# Refining a helical minibinder against S100 calcium binding protein V2

The starting design is a 92-residue minibinder that rests its first and third helices against a largely helical surface of S100 calcium binding protein V2, from Cypriniformes. All structures here are computed, and every verdict on binding is a prediction drawn from a modelled interface, not a measurement.

Target sequence: MATQYSDLEKAINTLVTNFHAASKDNQPTLKADEFKNLLSSQLPTLIKSEQVGEVMKQMGVKDGEGVSFKNFWGLIQNLATTQHGLLSHEKLSKCTCLLL

Starting binder: SKGALLEALEALIKNMNFIEENGEELFEEIERYMEDLIRRMKKVDPEAGREGEREFKEFKKQVKKGKKAAIIKAFIFIIDLLVLLIRLAKSS

In silico complex, binder last:
């Protein structure tokens, strides 16, 4: 495999590991405060702590529900495609084309 | 220094840029990597692996039609398969 694919696999493993490590109770979902702490400590330049509630709402996380890894992964993909679009001029404007 | 998630996100973006710039030249390498991921997925979850194989056939068809955007879509599909594979490996 090319070296960049090995780095990709490491990056994905890091995302999975850090998501689950943020759960104090080793639960499959994160409570809102656990998710806020994860984003505030790891992605402060991309998501401000006061925006986390709105981010959770837009991700489809209902009040009182935990954040699933599927929710989290959707946010990561959105951030990556948004930042890639900025570097690539606009190709990913409002696209829901993640392997549909 | 940077948090681990930010570094991982930057690695994803870097790989997306690399594929967009070089994906047509590297398509055979991408194809081999996809086939390896599908093979690994079939060992863990045969139905998911077969679904991945069907999706990859559609991707190859679009690339043959010269749809350049299909290369970045295929890369996003690679990421989704890899995410699923890693999550299944950790659920043991």
């Amino acid at each position: 495999m090319a070296t960049q694919y090995s780095d990709l696999e490491k990056a994905i493993n890091t995302l999975v590991t850090n998501f689950h490590a943020a759960s104090k109770d080793n639960q499959p979902t994160l409570k809102a405060d656990e998710f806020k702490n994860l984003l505030s400590s790891q992605l402060p330049t991309l998501i401000k702590s006061e925006q986390v509630g709105e981010v959770m709402k837009q991700m489809g996380v209902k009040d009182g529900e935990g954040v699933s890894f599927k929710n989290f992964w959707g946010l990561i993909q959105n951030l990556a495609t948004t930042q890639h679009g900025l570097l690539s001029h606009e190709k990913l404007s409002k696209c829901t084309c993640l392997l549909l | 220094s940077k948090g681990a998630l930010l570094e991982a996100l930057e690695a994803l973006i870097k790989n997306m840029n690399f594929i967009e710039e070089n994906g047509e030249e590297l398509f055979e390498e991408i194809e081999r990597y996809m086939e390896d991921l599908i093979r690994r997925m079939k060992k863990v979850d045969p139905e998911a692996g077969r679904e991945g194989e069907r999706e990859f056939k559609e991707f190859k068809k679009q690339v043959k039609k010269g749809k350049k955007a299909a290369i970045i879509k295929a890369f996003i599909f690679i990421i989704d398969l890899l995410v699923l594979l890693i999550r299944l490996a950790k659920s043991s």

On the binder's first helix, Leu5 sits in a pocket lined by target Leu15, Leu38, Leu43 and Phe72, while Ile13, Met16, Asn17 and Glu20 cover the stretch from target Ala80 to His84. On the third helix, binder Ile79 and Asp80 meet target Trp73, and binder Ile86 and Lys90 reach target Asn13 and Val16.

Each step makes a few swaps in the best binder so far, called the parent sequence, and is judged against it.

## Around target Trp73 and His84

Step 1 changes glutamate 20 to glutamine, glutamate 29 to alanine and aspartate 80 to valine. The predicted consequence for complex formation is a large loss. In the parent sequence, Glu20 hydrogen-bonds to target His84, Glu29 leans on target Tyr5, and Asp80 hydrogen-bonds to target Trp73 and Gln77. The variant cannot be placed reliably, so its contacts are unknown. Valine has no polar group to replace the aspartate's bonds, which is one plausible cause.

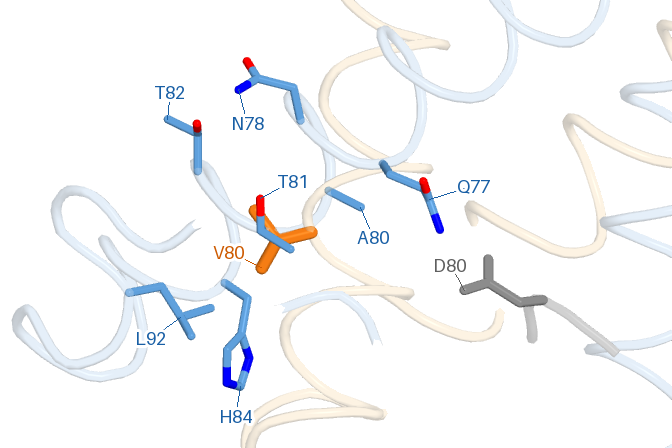
Aspartate 80 to valine, overlaid on the parent's pose near target Gln77 and Thr81, with the old side chain gray, the new one orange and target residues blue. Each close-up shows one of several predicted models, with close polar atoms joined by dashes; the text follows the consensus of the predictions, so the two can differ.

Step 2 takes asparagine 17 to aspartate, lysine 73 to tyrosine and isoleucine 79 to serine; modelled target binding is greatly diminished. Binder Asn17 had bonded to target His84, and binder Ile79 had nestled against target Leu8 and Trp73, whereas binder Lys73 had no lasting partner. No trustworthy pose emerges. A small, polar serine probably covers that hydrophobic patch poorly, though the other swaps may contribute.

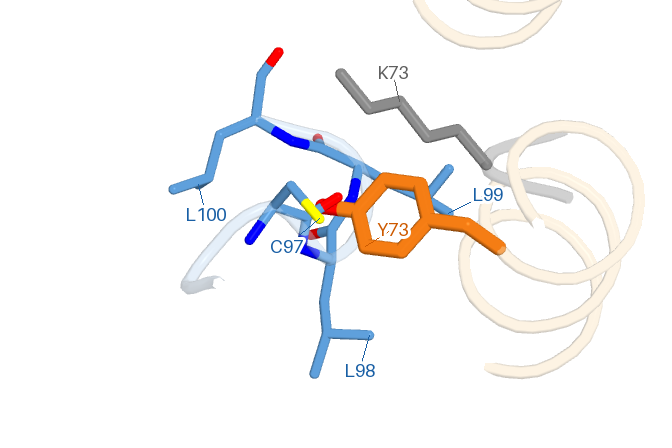
Lysine 73 to tyrosine, overlaid on the parent's pose beside target Cys97, Leu98, Leu99 and Leu100.

Step 3, isoleucine 13 to tyrosine with glutamate 29 to valine and phenylalanine 77 to glutamate, sharply weakens predicted affinity. The original isoleucine lies against target Ala80 and Gln83, the glutamate against target Tyr5, and the phenylalanine against target Leu99. Without a dependable model of the variant, we can only infer that tyrosine may crowd its site, or that a charge suits the target leucine badly.

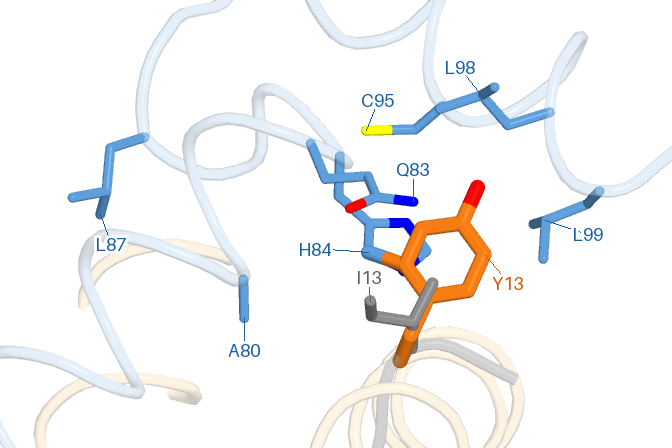
Isoleucine 13 to tyrosine, shown with target Ala80, Gln83, His84 and Leu87.

## The pocket beside target Gln42

Step 4 changes glycine 3 to serine and isoleucine 30 to leucine, with no real difference to predicted complex formation. Where glycine only grazed target Gln42, serine rests on it and hydrogen-bonds to its backbone. Binder Leu30 also makes fuller contact with target Tyr5. Added contacts need not add up to a better design, and the parent sequence stays.

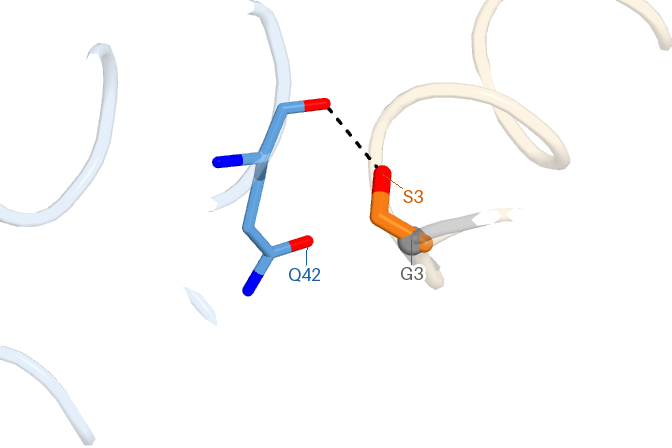
Glycine 3 to serine, next to target Gln42.

Step 5 takes glycine 3 to serine, leucine 5 to isoleucine and asparagine 17 to arginine; predicted target binding is enhanced. Binder Ser3 hydrogen-bonds to both the backbone and side chain of target Gln42. Ile5 meets the same pocket residues as leucine, with a side chain that branches closer to the backbone. Arg17 keeps the bond to target His84 and also lies against it, while binder Met16 picks up target Leu86. This step alone cannot assign the credit, and all three swaps enter the parent sequence.

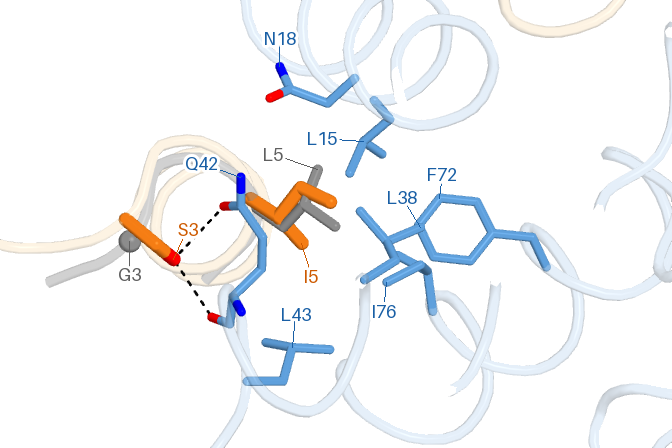
Leucine 5 to isoleucine and glycine 3 to serine, among target Leu15, Leu38, Gln42, Leu43 and Phe72.

## Along the binder's third helix

Step 6, isoleucine 86 to serine with lysine 90 to glutamine, leaves expected affinity about as it is. Position 86 trades packing against target Ile12 and Asn13 for a hydrogen bond to that asparagine. Position 90 stays on target Val16 and moves its bond from target Asn13 to Thr17. This edge seems to accept alternative polar arrangements, but neither swap is kept.

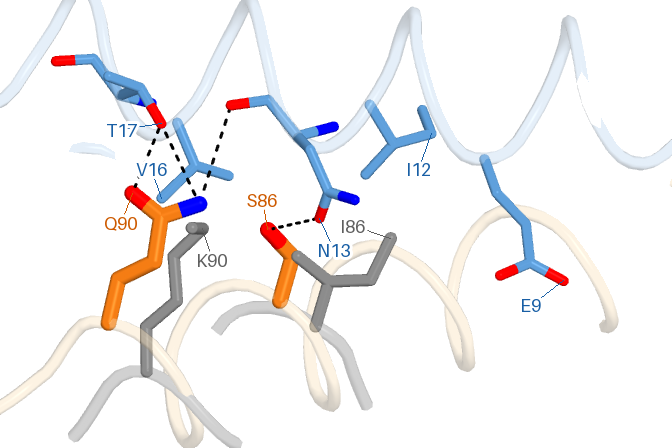
Lysine 90 to glutamine and isoleucine 86 to serine, facing target Ile12, Asn13, Val16 and Thr17.

Step 7 changes arginine 40 to asparagine, isoleucine 76 to asparagine and leucine 81 to methionine. For complex formation, the computed result is a loss. Binder Arg40 had brushed target Glu9, Ile76 had skimmed target Gln77, Thr81 and Leu86, and Leu81 had rested on target Leu99. None of the replacements holds a steady contact, suggesting that even light contacts may matter collectively.

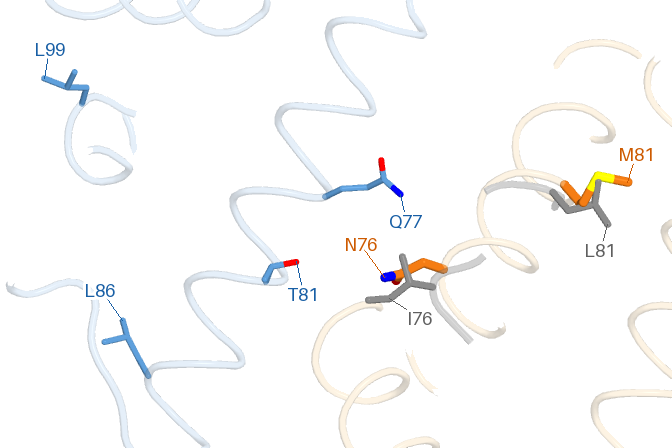
Isoleucine 76 to asparagine and leucine 81 to methionine, with target Gln77, Thr81, Leu86 and Leu99.

Step 8 takes phenylalanine 77 to tryptophan and lysine 90 to methionine; modelled binding is diminished. Tryptophan retains the contact with target Leu99. Methionine still reaches target Val16 but gives up the hydrogen bond to target Asn13. Since the tolerated glutamine of step 6 did form a bond, a polar tip may be useful here, although the bulkier tryptophan could also be responsible.

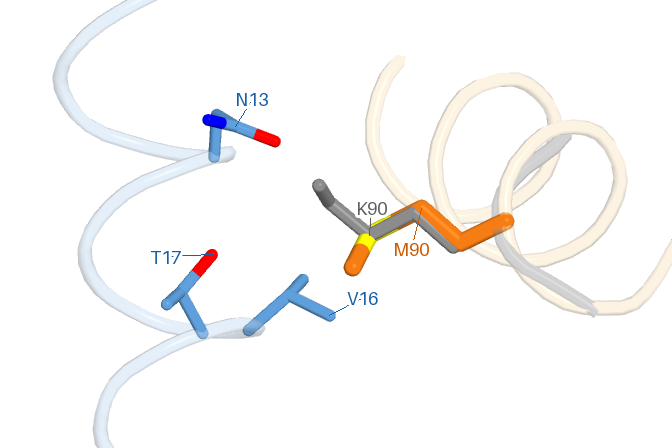
Lysine 90 to methionine, beside target Asn13, Val16 and Thr17.

Step 9, combining isoleucine 13 to leucine, arginine 17 to asparagine and aspartate 80 to isoleucine, severely weakens predicted affinity. No convincing pose is found. Leucine reshapes a side chain that sat on target Ala80 and Gln83, and asparagine restores the starting partner of target His84. As in step 1, a hydrophobic residue replaces Asp80, strengthening the suspicion that its bonds to target Trp73 and Gln77 are important.

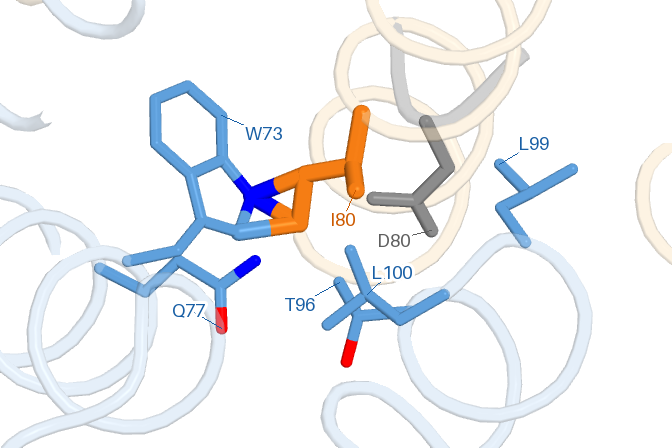
Aspartate 80 to isoleucine, shown with target Trp73, Gln77 and Thr96.

## Along the binder's first helix

Step 10 changes alanine 11 to serine, methionine 16 to glutamate and arginine 17 to glutamate. The modelled effect on complex formation is a large loss. Binder Ala11 had hardly met the target, but Met16 had covered target Ala80, Thr81 and Leu86, and Arg17 had bonded to target His84. The variant's placement is uncertain. Burying a carboxylate where methionine sat is a likely cost, and the new glutamates may also repel binder Glu20.

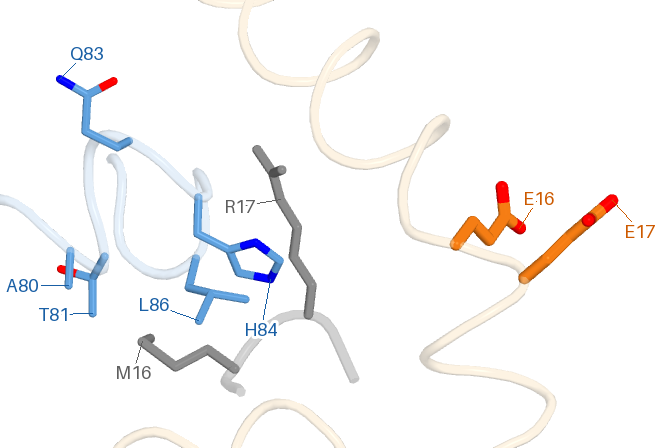
Methionine 16 and arginine 17 to glutamate, overlaid on the parent's pose near target Ala80, Thr81, His84 and Leu86.

Step 11 takes alanine 4 to leucine and phenylalanine 18 to tryptophan; computed target binding is diminished. Position 4 keeps its backbone hydrogen bond to target Gln42, and position 18 still touches target Met1 and Gln4. The larger side chains find no new partners, and the contacts do not explain the decline.

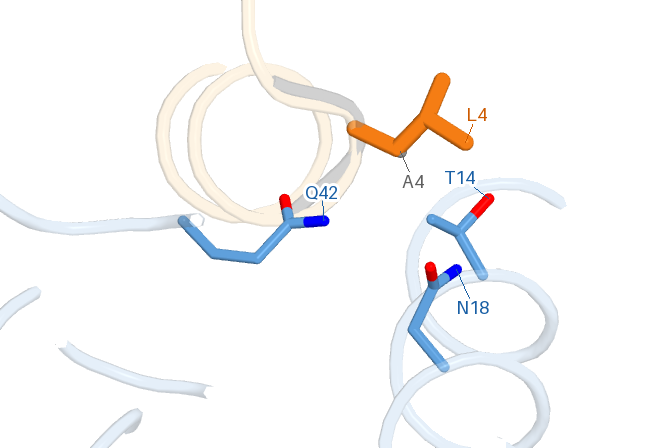
Alanine 4 to leucine, near target Thr14, Asn18 and Gln42.

## The hydrophobic core and its rim

Step 12, isoleucine 76 to leucine with isoleucine 79 to leucine, improves predicted affinity. Binder Leu76 settles against target Thr81, which isoleucine had only skimmed, while Leu79 keeps target Leu8 and Trp73. Leucine is generally more comfortable in a helix than isoleucine, so closer fit and a steadier helix are both possible explanations. The two swaps join the parent sequence together.

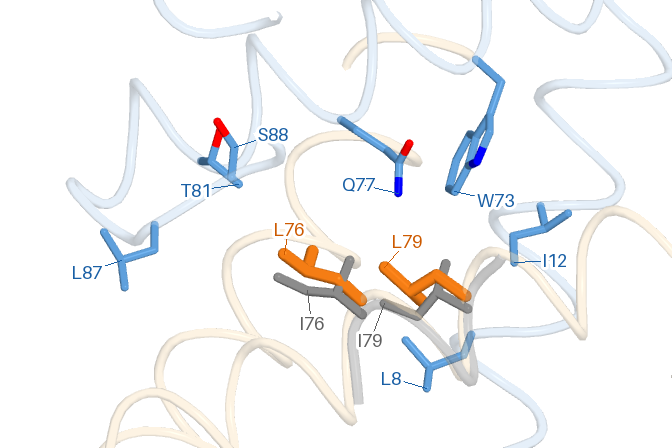
Isoleucines 76 and 79 to leucine, with target Leu8, Trp73, Gln77 and Thr81.

Step 13 changes isoleucine 5 to leucine, asparagine 15 to glutamine and lysine 90 to aspartate, and the expected consequence for complex formation is a loss. Binder Leu5 has the same neighbours as isoleucine, and Gln15 adds target Gln4 to its contact with target Leu8. The short Asp90 loses the bond to target Asn13 and scarcely reaches target Val16. That echoes step 8, though a subtler fit at position 5 may matter too.

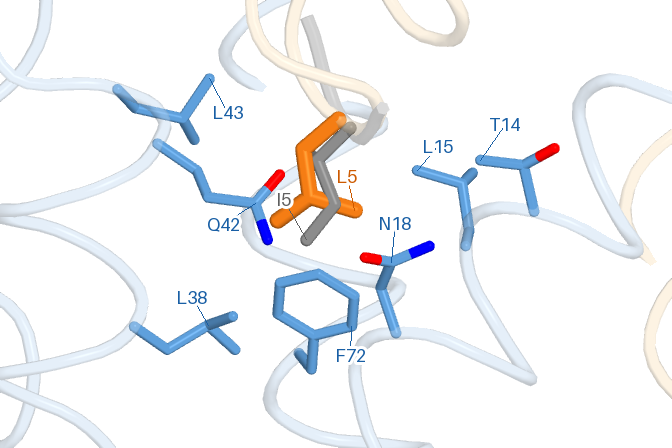
Isoleucine 5 to leucine, among target Leu15, Leu38, Leu43 and Phe72.

Step 14 returns serine 3 to glycine and arginine 17 to asparagine; predicted target binding is preserved. Glycine gives up the bonds to target Gln42, while asparagine still bonds to target His84. Undoing these two swaps at little cost points indirectly to Ile5 as the useful part of step 5. The parent sequence keeps Ser3 and Arg17.

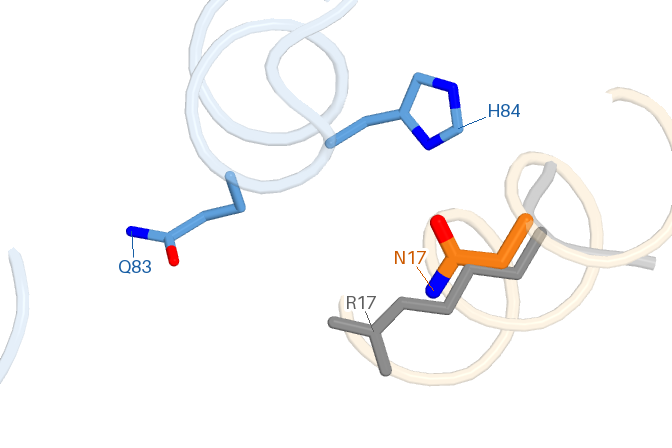
Arginine 17 to asparagine, beside target Gln83 and His84.

Step 15, combining alanine 4 to proline, leucine 6 to glutamate and alanine 11 to valine, leaves modelled affinity roughly unchanged. Proline, which lacks an amide hydrogen, loses the backbone bond to target Gln42. Glu6 exchanges packing against target Leu43 for a hydrogen bond to target Thr45, and Val11 fills out against target Asp7 and Ala11. Gains and losses plausibly cancel, and the swaps are not retained.

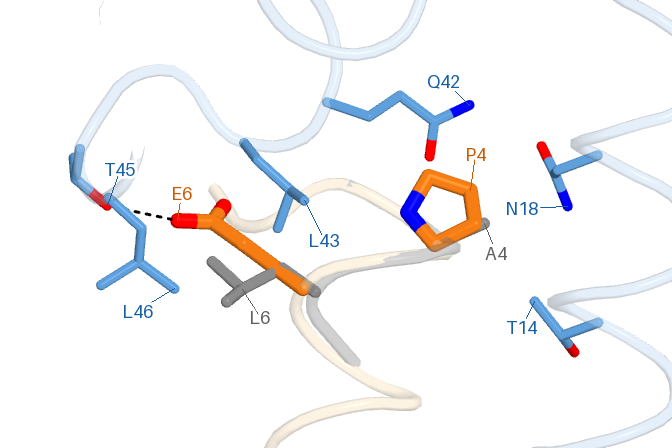
Leucine 6 to glutamate and alanine 4 to proline, near target Gln42, Leu43 and Thr45.

Step 16 changes serine 3 to phenylalanine, leucine 26 to methionine and leucine 79 to phenylalanine. The prediction for complex formation is a loss. Binder Phe3 replaces hydrogen bonding with packing against target Ser41, Gln42 and Pro44, and Met26 lets go of target Met1. Phe79 keeps target Leu8 and Trp73. Step 14 suggests the serine's bonds are dispensable, so aromatic bulk or the lost Met1 contact seems the likelier cause.

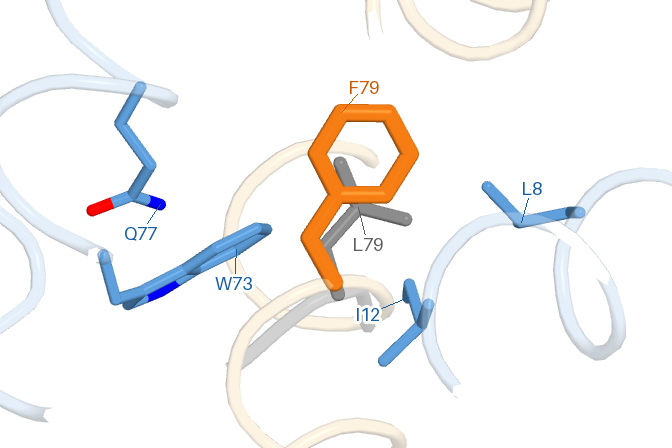
Leucine 79 to phenylalanine, with target Leu8, Ile12, Trp73 and Gln77.

Step 17 takes leucine 12 to alanine and isoleucine 30 to tryptophan; predicted binding is greatly diminished. Binder Leu12 had pressed against target Trp73, whereas alanine merely brushes target Leu8, and binder Ala8 also loses target Thr14. Position 30 remains at the fringe of target Tyr5. A cavity beside Trp73 is a reasonable inference, though the new tryptophan could also disturb the binder's own fold.

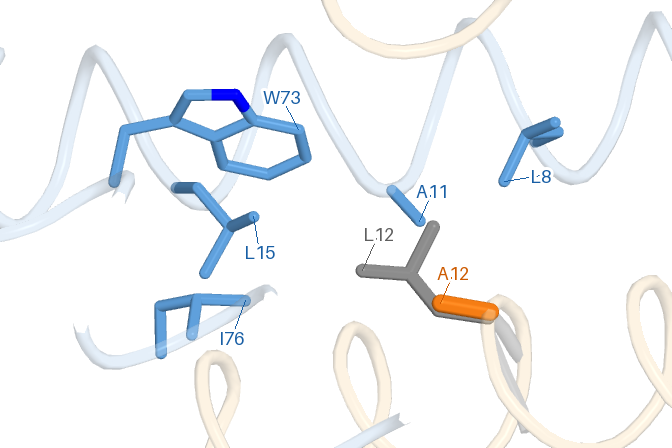
Leucine 12 to alanine, among target Leu8, Ala11, Leu15, Trp73 and Ile76.

## The whole interface

The best design is the one from step 12, which is predicted to bind far better than the start. It carries glycine 3 to serine, leucine 5 to isoleucine, asparagine 17 to arginine, and isoleucines 76 and 79 to leucine.

Final binder: SKSAILEALEALIKNMRFIEENGEELFEEIERYMEDLIRRMKKVDPEAGREGEREFKEFKKQVKKGKKAAIIKAFLFILDLLVLLIRLAKSS

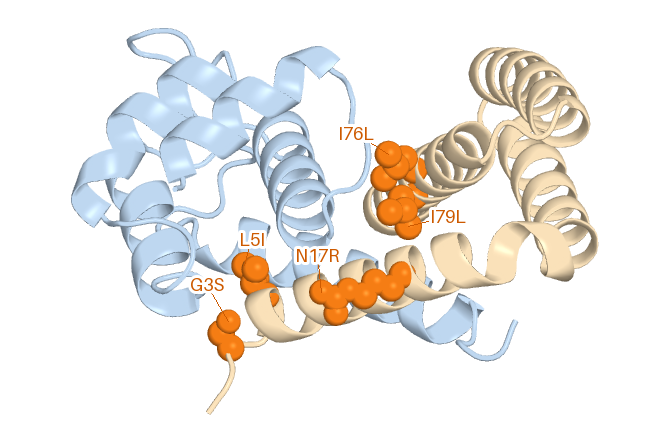
The final complex, with the target pale blue, the binder pale orange and the side chains that differ from the start as orange spheres.

The predictions favor a core of medium-sized hydrophobic side chains on the binder: isoleucine at 5 in the pocket by target Leu15 and Phe72, leucines at 12 and 79 against target Trp73, and Met16 and Leu76 at target Thr81. Around that core, they favor aspartate at 80 for target Trp73 and Gln77, arginine or asparagine at 17 for target His84, and a long polar residue at 90 that reaches target Asn13 or Thr17. Binder positions 6, 11 and 86 appear more forgiving.

Because swaps always came in groups, the warnings are inferences. The predictions disfavor a hydrophobic residue at 80, small side chains at 12 or 79, negative charge at 16 or 17, and extra aromatic bulk where the existing side chain already reaches its partners.